Antibody Fv design against a bacterial Holliday junction resolvase

An arginine on one strand of the target stood at the middle of this site, within reach of both antibody chains. To one side lay two aspartates at the end of a helix, and to the other a small hydrophobic patch bordered by a glutamate. The target was a bacterial Holliday junction resolvase, or possibly one domain of it. Nothing was tested at the bench, and all structures and outcomes here are computed predictions.

Target sequence: MSGKRSRTKGAVGQTAVKNMLLDRDWRVAQLTAGVKSEDILAIDPSGKEWSVEVKNCASILPAHKKQAMEQAEKRGRPWMLVSKLSGTSSWVVQRQGVLPDIWR

Starting Fv: VH: EVQLVESGGGLVQPGGSLRLSCAASGFTFSKYFIHWVRQAPGKGLEWVASIRSARGSIYYADSVKGRFTISADTSKNTAYLQMNSLRAEDTAVYYCARDNVRHEIAYWGQGTLVTVSS VL: DIQMTQSPSSLSASVGDRVTITCRASQSIYNFLAWYQQKPGKAPKLLIYSATSLQSGVPSRFSGSRSGTDFTLTISSLQPEDFATYYCQQYRSEPDTFGQGTKVEIK

Structure prediction before any mutation:
């Protein structure tokens, strides 16, 4: 039942990333249902908007970065990919340009 | 139960100072933004300042920058608003409030009145 | 700064009426909008958050909607306890700004 389990794992991953962003004074916009877009539209503490893609899967693939870049390009925003390998407690952040200081 | 209790309001002359306190309970104080929102008599709501102790985050409205200082003492679960160089237009009820982690303001105190008058 | 233009400034209505109040944001705020109710001498009370989500404990006769930068609070059947002043607030970015308020009075 890969589709249902994958959706549940993806939703848990998105919630974890949203909480990490909120903990760092970012804001997380609620996206319109049924519209294809980034996983998370985030606003950093300076008011800059970011397209954030979240992956929680067996491996981090080059296609994940490509998807993040494409979603952000459609919206005219910088991209961010927040990734976690399944079975680990660590998150990896890849992004366009300089990450705001408070993330690090 | 989330509670926010303001104190320190009163009558003060223009150019004077007051310090407001907001005693908080029922939540992890340092995790949330504490806001000051004021309302002049018969007027609308105006956001004044915010603080979040966990990250040392502080924000001010332009109308109060340089005159007001927001601070917190996490050991006492208390936020403060030091108001200096007070003007007549600062006359208002000052509410202490807490947001829902960077989102809407869900919890409000009952307010404390500051009157700036000769 | 993001300006919130609220209308009308006041209205008179009867119990049972459908009431609508609008706010317009000067720029996109997505769903970062809240509606508050305030009665004389009391602190504001959150009604709607994220533009359309009903706060716990708020009656279902209250609803919020969004069309672009236009936001609407609707009271489907006005009750005696709903006579109050209503405010919208954007919380997309500092400074958080409120609409100027709408007073709902008994006709």
């Amino acid at each position: 039942m890969s589709g249902k389990r994958s959706r549940t794992k993806g939703a848990v991953g998105q919630t974890a990333v949203k909480n990490m962003l909120l903990d760092r004074d970012w804001r997380v916009a609620q996206l319109t249902a049924g519209v294809k877009s980034e996983d998370i539209l985030a606003i950093d503490p300076s008011g800059k908007e970011w397209s954030v893609e979240v992956k929680n899967c067996a491996s981090i693939l080059p296609a994940h970065k490509k998807q993040a870049m494409e979603q952000a390009e459609k919206r005219g925003r910088p991209w961010m990919l927040v990734s976690k390998l399944s079975g680990t407690s660590s998150w990896v952040v890849q992004r366009q340009g300089v990450l705001p200081d408070i993330w690090r | 139960e989330v509670q926010l209790v303001e104190s320190g309001g009163g009558l003060v002359q223009p150019g004077g100072s007051l310090r407001l306190s907001c005693a908080a309970s029922g939540f992890t104080f340092s995790k949330y933004f504490i806001h000051w929102v004021r309302q002049a008599p018969g007027k609308g709501l105006e956001w004044v300042a915010s603080i979040r102790s966990a990250r040392g985050s502080i924000y001010y409205a332009d109308s109060v920058k340089g005159r007001f200082t927001i601070s917190a003492d996490t050991s006492k679960n208390t936020a403060y608003l030091q108001m200096n160089s007070l003007r007549a237009e600062d006359t208002a009820v000052y509410y202490c409030a807490r947001d829902n982690v960077r989102h809407e303001i869900a919890y409000w105190g009952q307010g404390t009145l500051v009157t700036v008058s000769s | 700064d993001i300006q919130m233009t609220q209308s009308p400034s006041s209205l008179s209505a009867s119990v049972g009426d459908r009431v609508t109040i609008t706010c317009r944001a000067s720029q996109s705020i997505y769903n970062f909008l809240a509606w508050y109710q305030q009665k004389p001498g009391k602190a504001p009370k959150l009604l709607i958050y994220s533009a359309t989500s009903l706060q716990s404990g708020v009656p279902s006769r209250f609803s919020g909607s969004r069309s672009g930068t236009d936001f609407t609070l609707t009271i489907s059947s006005l009750q005696p306890e709903d006579f109050a002043t209503y405010y919208c607030q954007q919380y997309r970015s500092e400074p958080d700004t409120f609409g100027q308020g709408t007073k709902v009075e008994i006709k």

Numbering runs sequentially along each chain, without an antibody numbering scheme. Binder residues are labelled heavy or light. Each trial was built on, and compared with, the best design up to that point, called the incumbent.

At the start, the heavy chain covered target L22 through D25, with two CDR-H2 arginines facing the aspartates D23 and D25. Light CDR-L3 held target R27, the central arginine, through salt bridges and backbone hydrogen bonds. The aromatic rings of CDR-L1 lay over the patch formed by target A29, L41 and I43, next to E49.

Trial 1. Heavy R52→L scored far below the starting design. This CDR-H2 arginine had formed salt bridges with target D23 and D25, rested against D23 and hydrogen-bonded to its backbone. With leucine, the Fv could not be placed reliably on the target. A branched hydrophobic side chain is plausibly a poor neighbor for two carboxylates, but without a dependable pose its own effect could not be separated from the loss of the arginine.

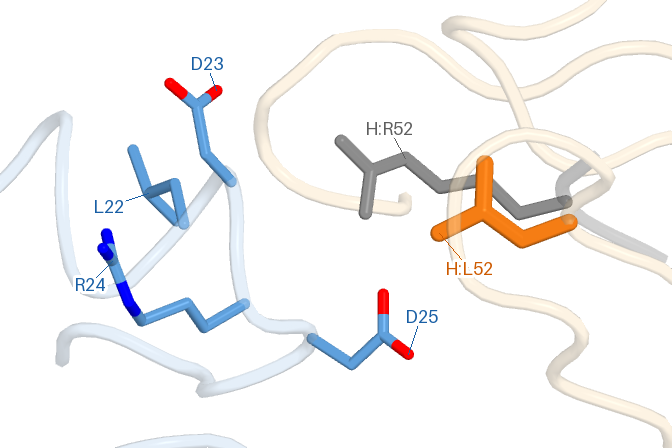
Heavy R52→L near target L22, D23, R24 and D25, with the old side chain in gray, the new one in orange and target residues in blue. Only one of the repeated predictions is pictured each time, with dashes for its possible hydrogen bonds; the text counts only contacts that most of the models share.

Trial 2. Heavy R55→F / light F32→Q ranked far worse than the starting design. Heavy R55, in CDR-H2, had paired with target D23, hydrogen-bonded to the backbones of D23 and I102, and leaned on R24 despite their shared charge. Light F32, in CDR-L1, had covered target R27, V28, A29 and I43. The swaps removed a charge from the acidic side and put a polar amide on the hydrophobic side, and the predicted pose became uncertain. Either or both could have been responsible.

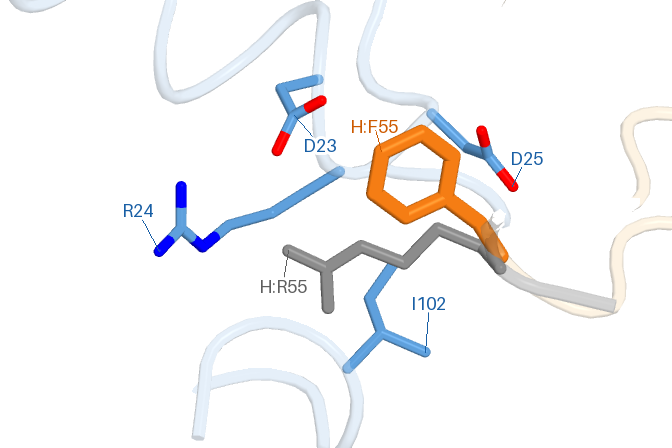
Heavy R55→F, with the variant laid onto the earlier design's pose, beside target D23, R24, D25 and I102.

Trial 3. Light F32→L scored above the starting design and became the incumbent. Of the four target residues under the phenylalanine ring, leucine touched only A29. Its neighbor, light N31, gained contact with target Q30 and a hydrogen bond to that residue's backbone, while heavy H103 lost its bond to the backbone of target V28. The smaller side chain may have let CDR-L1 settle closer to Q30 while keeping the position hydrophobic.

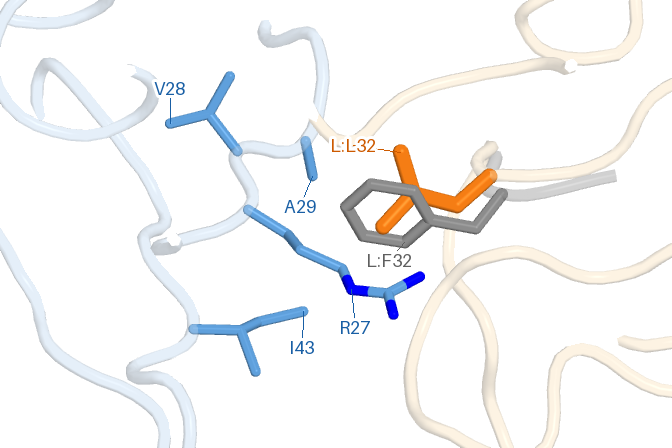
Light F32→L beside target R27, V28, A29 and I43.

Trial 4. With light E94→R, the design ranked better again, and the swap was carried forward. The CDR-L3 glutamate had formed a salt bridge with target R27. Arginine put a like charge near R27 instead, but reached the backbone of target P45 with a hydrogen bond. Elsewhere, heavy R55 paired with target D23, and heavy H103 bonded to the backbone of L22 and settled against R27. Heavy R102 lost its contacts with target D25 and also left the positive charge of R27. The new backbone bond and the rearranged CDR-H3 probably outweighed the lost ion pair, particularly as light D96 still supplied R27 with a carboxylate.

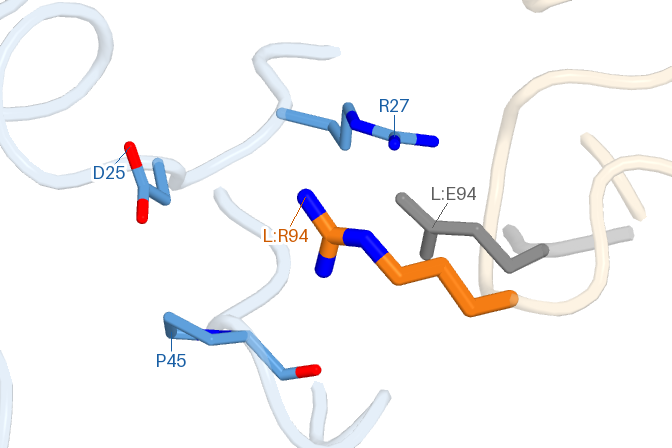
Light E94→R with target D25, R27 and P45.

Trial 5. Heavy Y59→N / light R92→S ranked worse than the incumbent. Heavy Y59, in CDR-H2, had by then formed a hydrogen bond with target D25, which the shorter asparagine did not keep. Light R92, in CDR-L3, had stretched along target I43 and E49, making a salt bridge with E49 and a hydrogen bond to the G47 backbone. Serine only grazed R27 and I43, and heavy H103 also slipped off target L22. The arginine's contacts looked like the larger loss, although this trial did not separate the swaps.

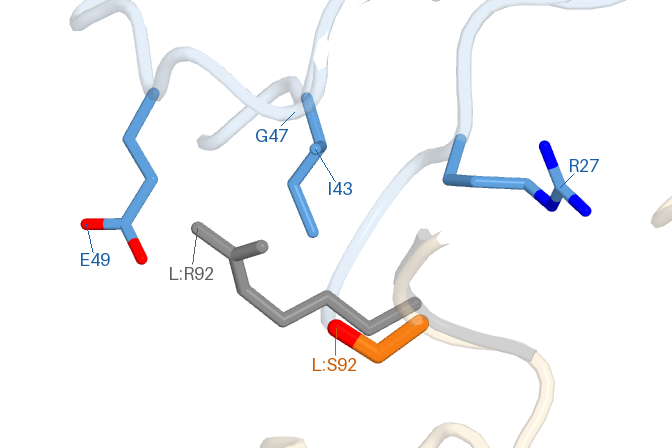
Light R92→S with target R27, I43, G47 and E49.

Trial 6. Heavy R102→Q scored about level with the incumbent and was not kept. Since trial 4, this CDR-H3 arginine had only brushed target L22, and glutamine made no lasting contact at all. Heavy R52 also stopped resting against target D23. The position apparently contributed little in this pose, so its charge could go at no evident cost.

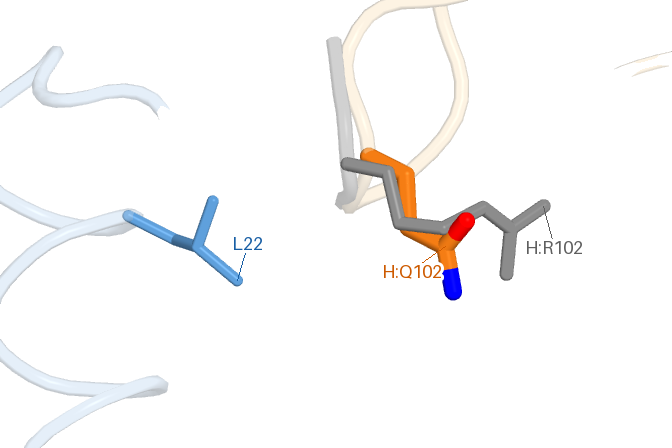
Heavy R102→Q near target L22.

Trial 7. Light S53→G left the ranking essentially unchanged. Neither serine nor glycine at this CDR-L2 position engaged the target consistently. Removing a small side chain outside the contact surface had little to alter, and the incumbent stood.

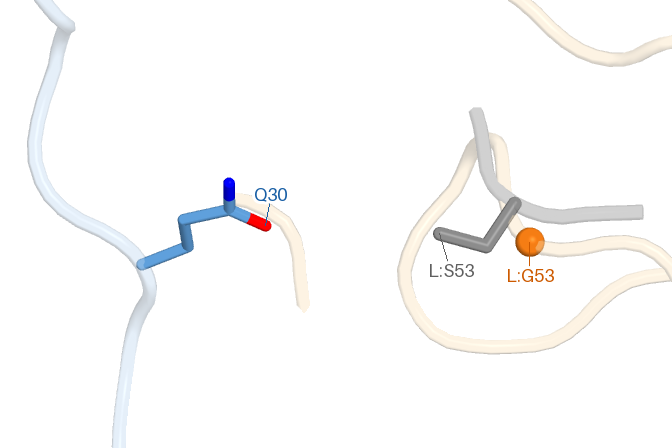
Light S53→G and target Q30.

Trial 8. Heavy F33→W / light R92→D scored far below the incumbent. In CDR-H1, tryptophan kept the phenylalanine's contact with target D25 and added a hydrogen bond to it, while heavy Y59 lost its own bond to D25. Aspartate at light 92 gave up the arginine's hold on target E49 and G47 and only skimmed R27 and I43. Light N31 also lost a hydrogen bond to target Q30. A short acidic side chain in place of the partner for E49 was the likely problem, in line with trial 5, but the bulkier tryptophan may have shared the blame.

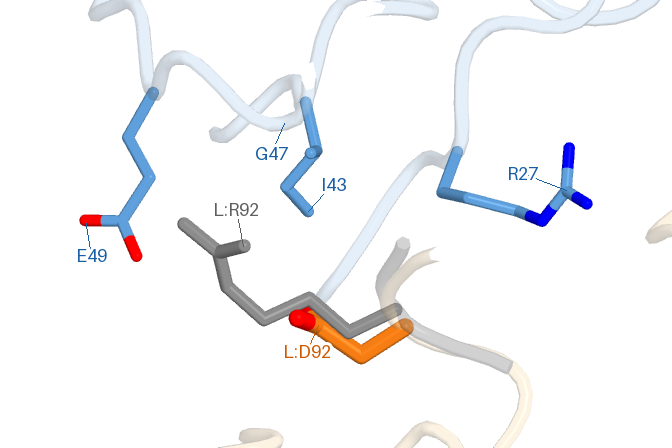
Light R92→D with target R27, I43, G47 and E49.

Trial 9. Heavy R52→A ranked about the same as the incumbent, which was retained. Alanine made none of the arginine's contacts with target D23 and D25. The salt bridge from heavy R55 to D23 also disappeared, as did hydrogen bonds from heavy S57 to D25 and light N31 to Q30. In exchange, heavy Y59 moved against D25 and light R94 formed a salt bridge with it. The arginine was therefore dispensable in this background, perhaps because light R94 could stand in. Trial 1 had lacked that substitute and used a bulkier replacement, and either difference might account for the contrast.

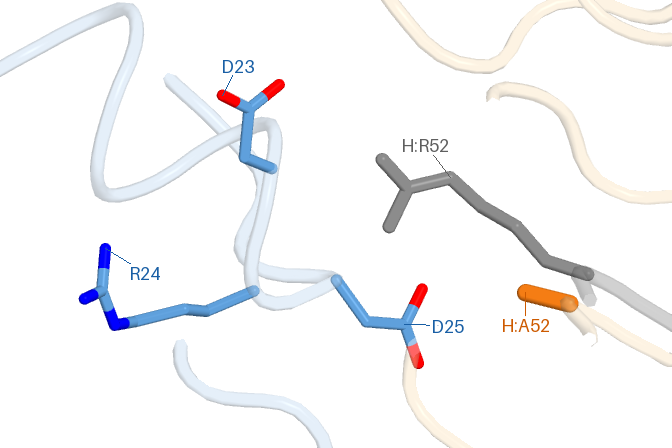
Heavy R52→A near target D23, R24 and D25.

Trial 10. Light Y30→F scored neither clearly above nor below the incumbent, so tyrosine stayed. Phenylalanine at this CDR-L1 position covered the same target residues, A29, L41, I43 and E49, and lost only the hydrogen bond to E49. The hydroxyl seemed to add little, as can happen with an exposed bond that competes with water.

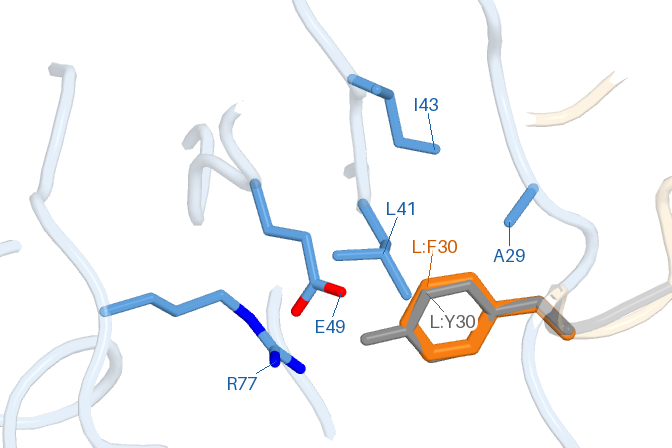
Light Y30→F with target A29, L41, I43, E49 and R77.

Trial 11. Heavy Y59→G made no real difference to the ranking and was set aside. Glycine removed the hydrogen bond to target D25. Around target R27, light L32 gained contact and light D96 lost its salt bridge. That the whole tyrosine side chain could be spared suggested that light R92→S had caused most of the decline in trial 5.

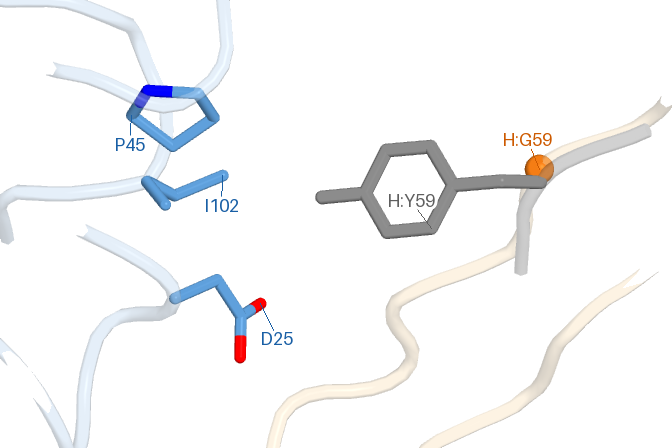
Heavy Y59→G with target D25, P45 and I102.

Trial 12. Light S93→D / light R94→S ranked worse than the incumbent. At light 93, aspartate touched target R27 and G47 as faintly as serine had, with no salt bridge. Serine at light 94 relieved the like-charge pairing with R27 but lost the hydrogen bond to the P45 backbone. Heavy H103 let go of target L22, while heavy R52 picked up a bond to the L22 backbone. The shortening at light 94 seemed the likelier cause, though the added negative charge was not tested alone.

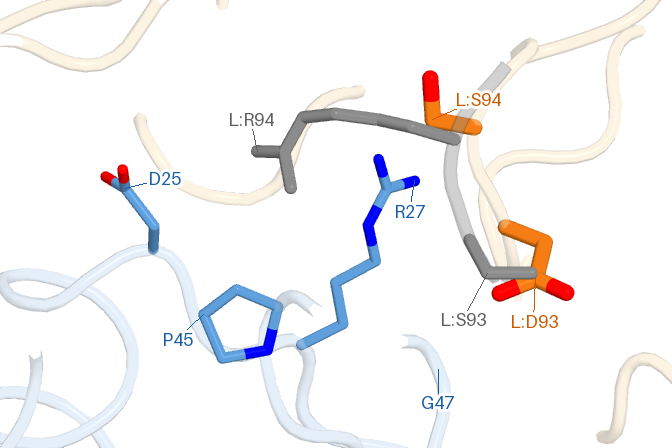
Light S93→D / light R94→S with target D25, R27, P45 and G47.

Trial 13. Light R94→T also scored below the incumbent. Threonine hydrogen-bonded to target R27, on paper a better match than a second positive charge, but did not reach P45. Heavy H103 again lost both its contact with target L22 and its bond to that backbone, and heavy R102 moved against L22 instead. Across glutamate, serine, threonine and arginine, only arginine came with both the P45 bond and the H103 bond to L22. Its value probably lay in its reach and in the pose it supported.

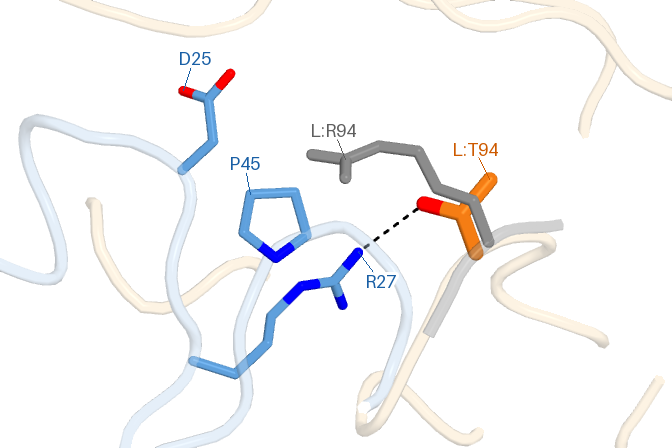
Light R94→T with target D25, R27 and P45.

Trial 14. For heavy S57→H / light S50→N, the ranking stayed about where it was, and neither swap was kept. In CDR-H2, histidine traded the serine's hydrogen bond to target D25 for contact with R24 and I102. Light 50, in CDR-L2, stayed clear of the target as either residue. Heavy R55, heavy Y59 and light L32 gained contact with target D23, D25 and R27, respectively. Against that, the salt bridges from heavy R52 to D25 and light D96 to R27 were lost, along with a hydrogen bond from light N31 to Q30. Added surface contact appeared to offset the missing polar bonds.

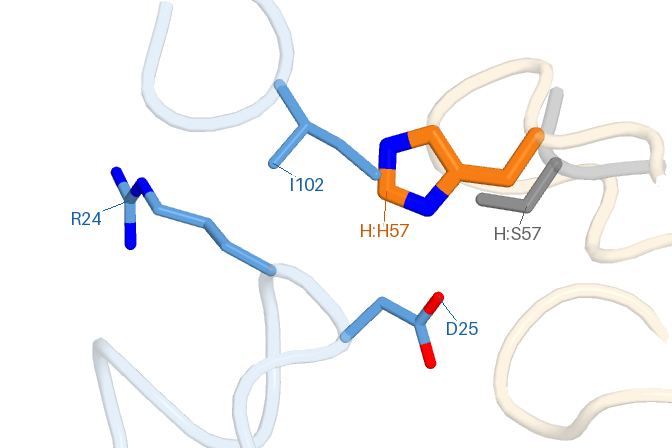
Heavy S57→H with target R24, D25 and I102.

Trial 15. Heavy S57→H alone scored on a par with the incumbent and was not adopted. Histidine again gave up the bond to target D25 and lay against R24, and heavy R55 and Y59 gained the same contacts as in trial 14. Heavy R52 and light D96 lost the same salt bridges, but this time light R94 paired with D25. The similar result implied that light S50→N had done little, and that D25 could accept different partners.

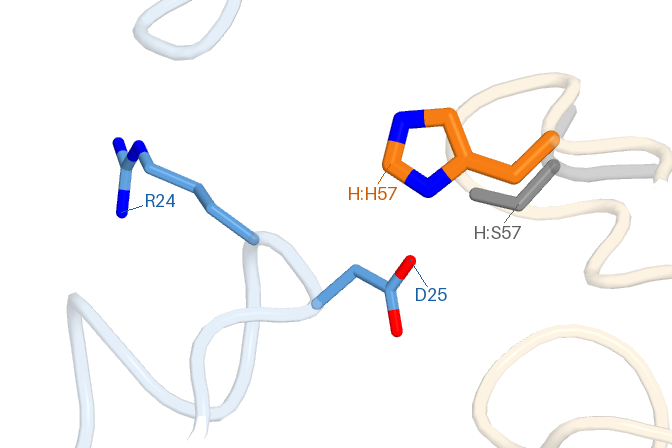
Heavy S57→H with target R24 and D25.

Trial 16. Light Y30→R / light R92→K ranked better than the incumbent and replaced it. Arginine at light 30 kept contact with target A29 and L41, gave up I43, and turned the hydrogen bond with E49 into a salt bridge, although it came close to the positive R77. Lysine at light 92 still lay along I43 and E49 and paired with E49. It lost the bond to G47, while its backbone hydrogen-bonded to R27. Light N31 lost a hydrogen bond to target Q30. Two long cations plausibly suited this edge, their aliphatic stems covering the hydrophobic patch and their tips meeting E49, but neither swap could be credited separately.

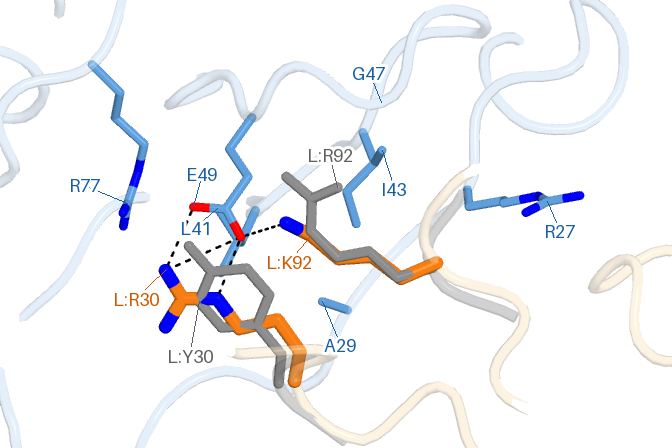
Light Y30→R / light R92→K with target R27, A29, L41, I43, G47, E49 and R77.

The best design was that of trial 16, carrying light Y30→R / F32→L / R92→K / E94→R with the heavy chain unchanged. It ranked far better than the start, and its interface was predicted with confidence.

Final Fv: VH: EVQLVESGGGLVQPGGSLRLSCAASGFTFSKYFIHWVRQAPGKGLEWVASIRSARGSIYYADSVKGRFTISADTSKNTAYLQMNSLRAEDTAVYYCARDNVRHEIAYWGQGTLVTVSS VL: DIQMTQSPSSLSASVGDRVTITCRASQSIRNLLAWYQQKPGKAPKLLIYSATSLQSGVPSRFSGSRSGTDFTLTISSLQPEDFATYYCQQYKSRPDTFGQGTKVEIK

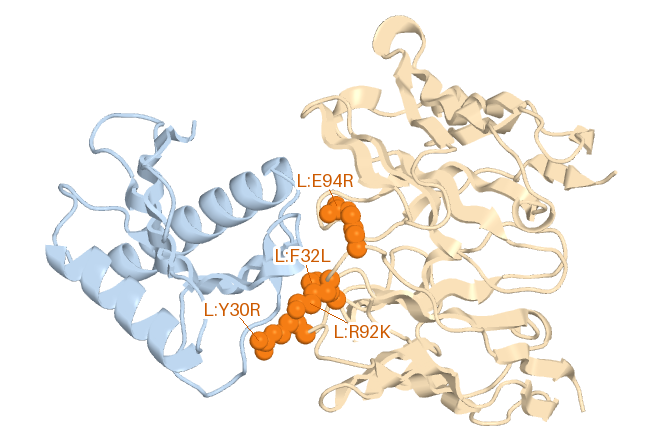
The whole final complex, with the target in pale blue, the binder in pale orange and side chains that differ from the start as orange spheres.

Overall, the predictions favored long, positively charged side chains at light 30 and 92, spanning target A29, L41 and I43 to pair with E49. They also favored arginine at light 94, reaching the target P45 backbone, and leucine over phenylalanine at light 32, next to the contact between light N31 and target Q30. Target R27 was held by the light D96 carboxylate and the backbones of light 91 and 92, and did not need a second acidic partner at light 94.

On the heavy side, the best model had V101 and H103 against target L22, and F33, R52, R55, S57 and Y59 around target D23 and D25. Heavy 52, 57 and 59 each tolerated a swap, apparently because other contacts compensated, while heavy 102 and light 50 and 53 mattered little. The predictions argued against short or acidic side chains at light 92 and 94, against leucine at heavy 52 in the starting background, and against combining phenylalanine at heavy 55 with glutamine at light 32.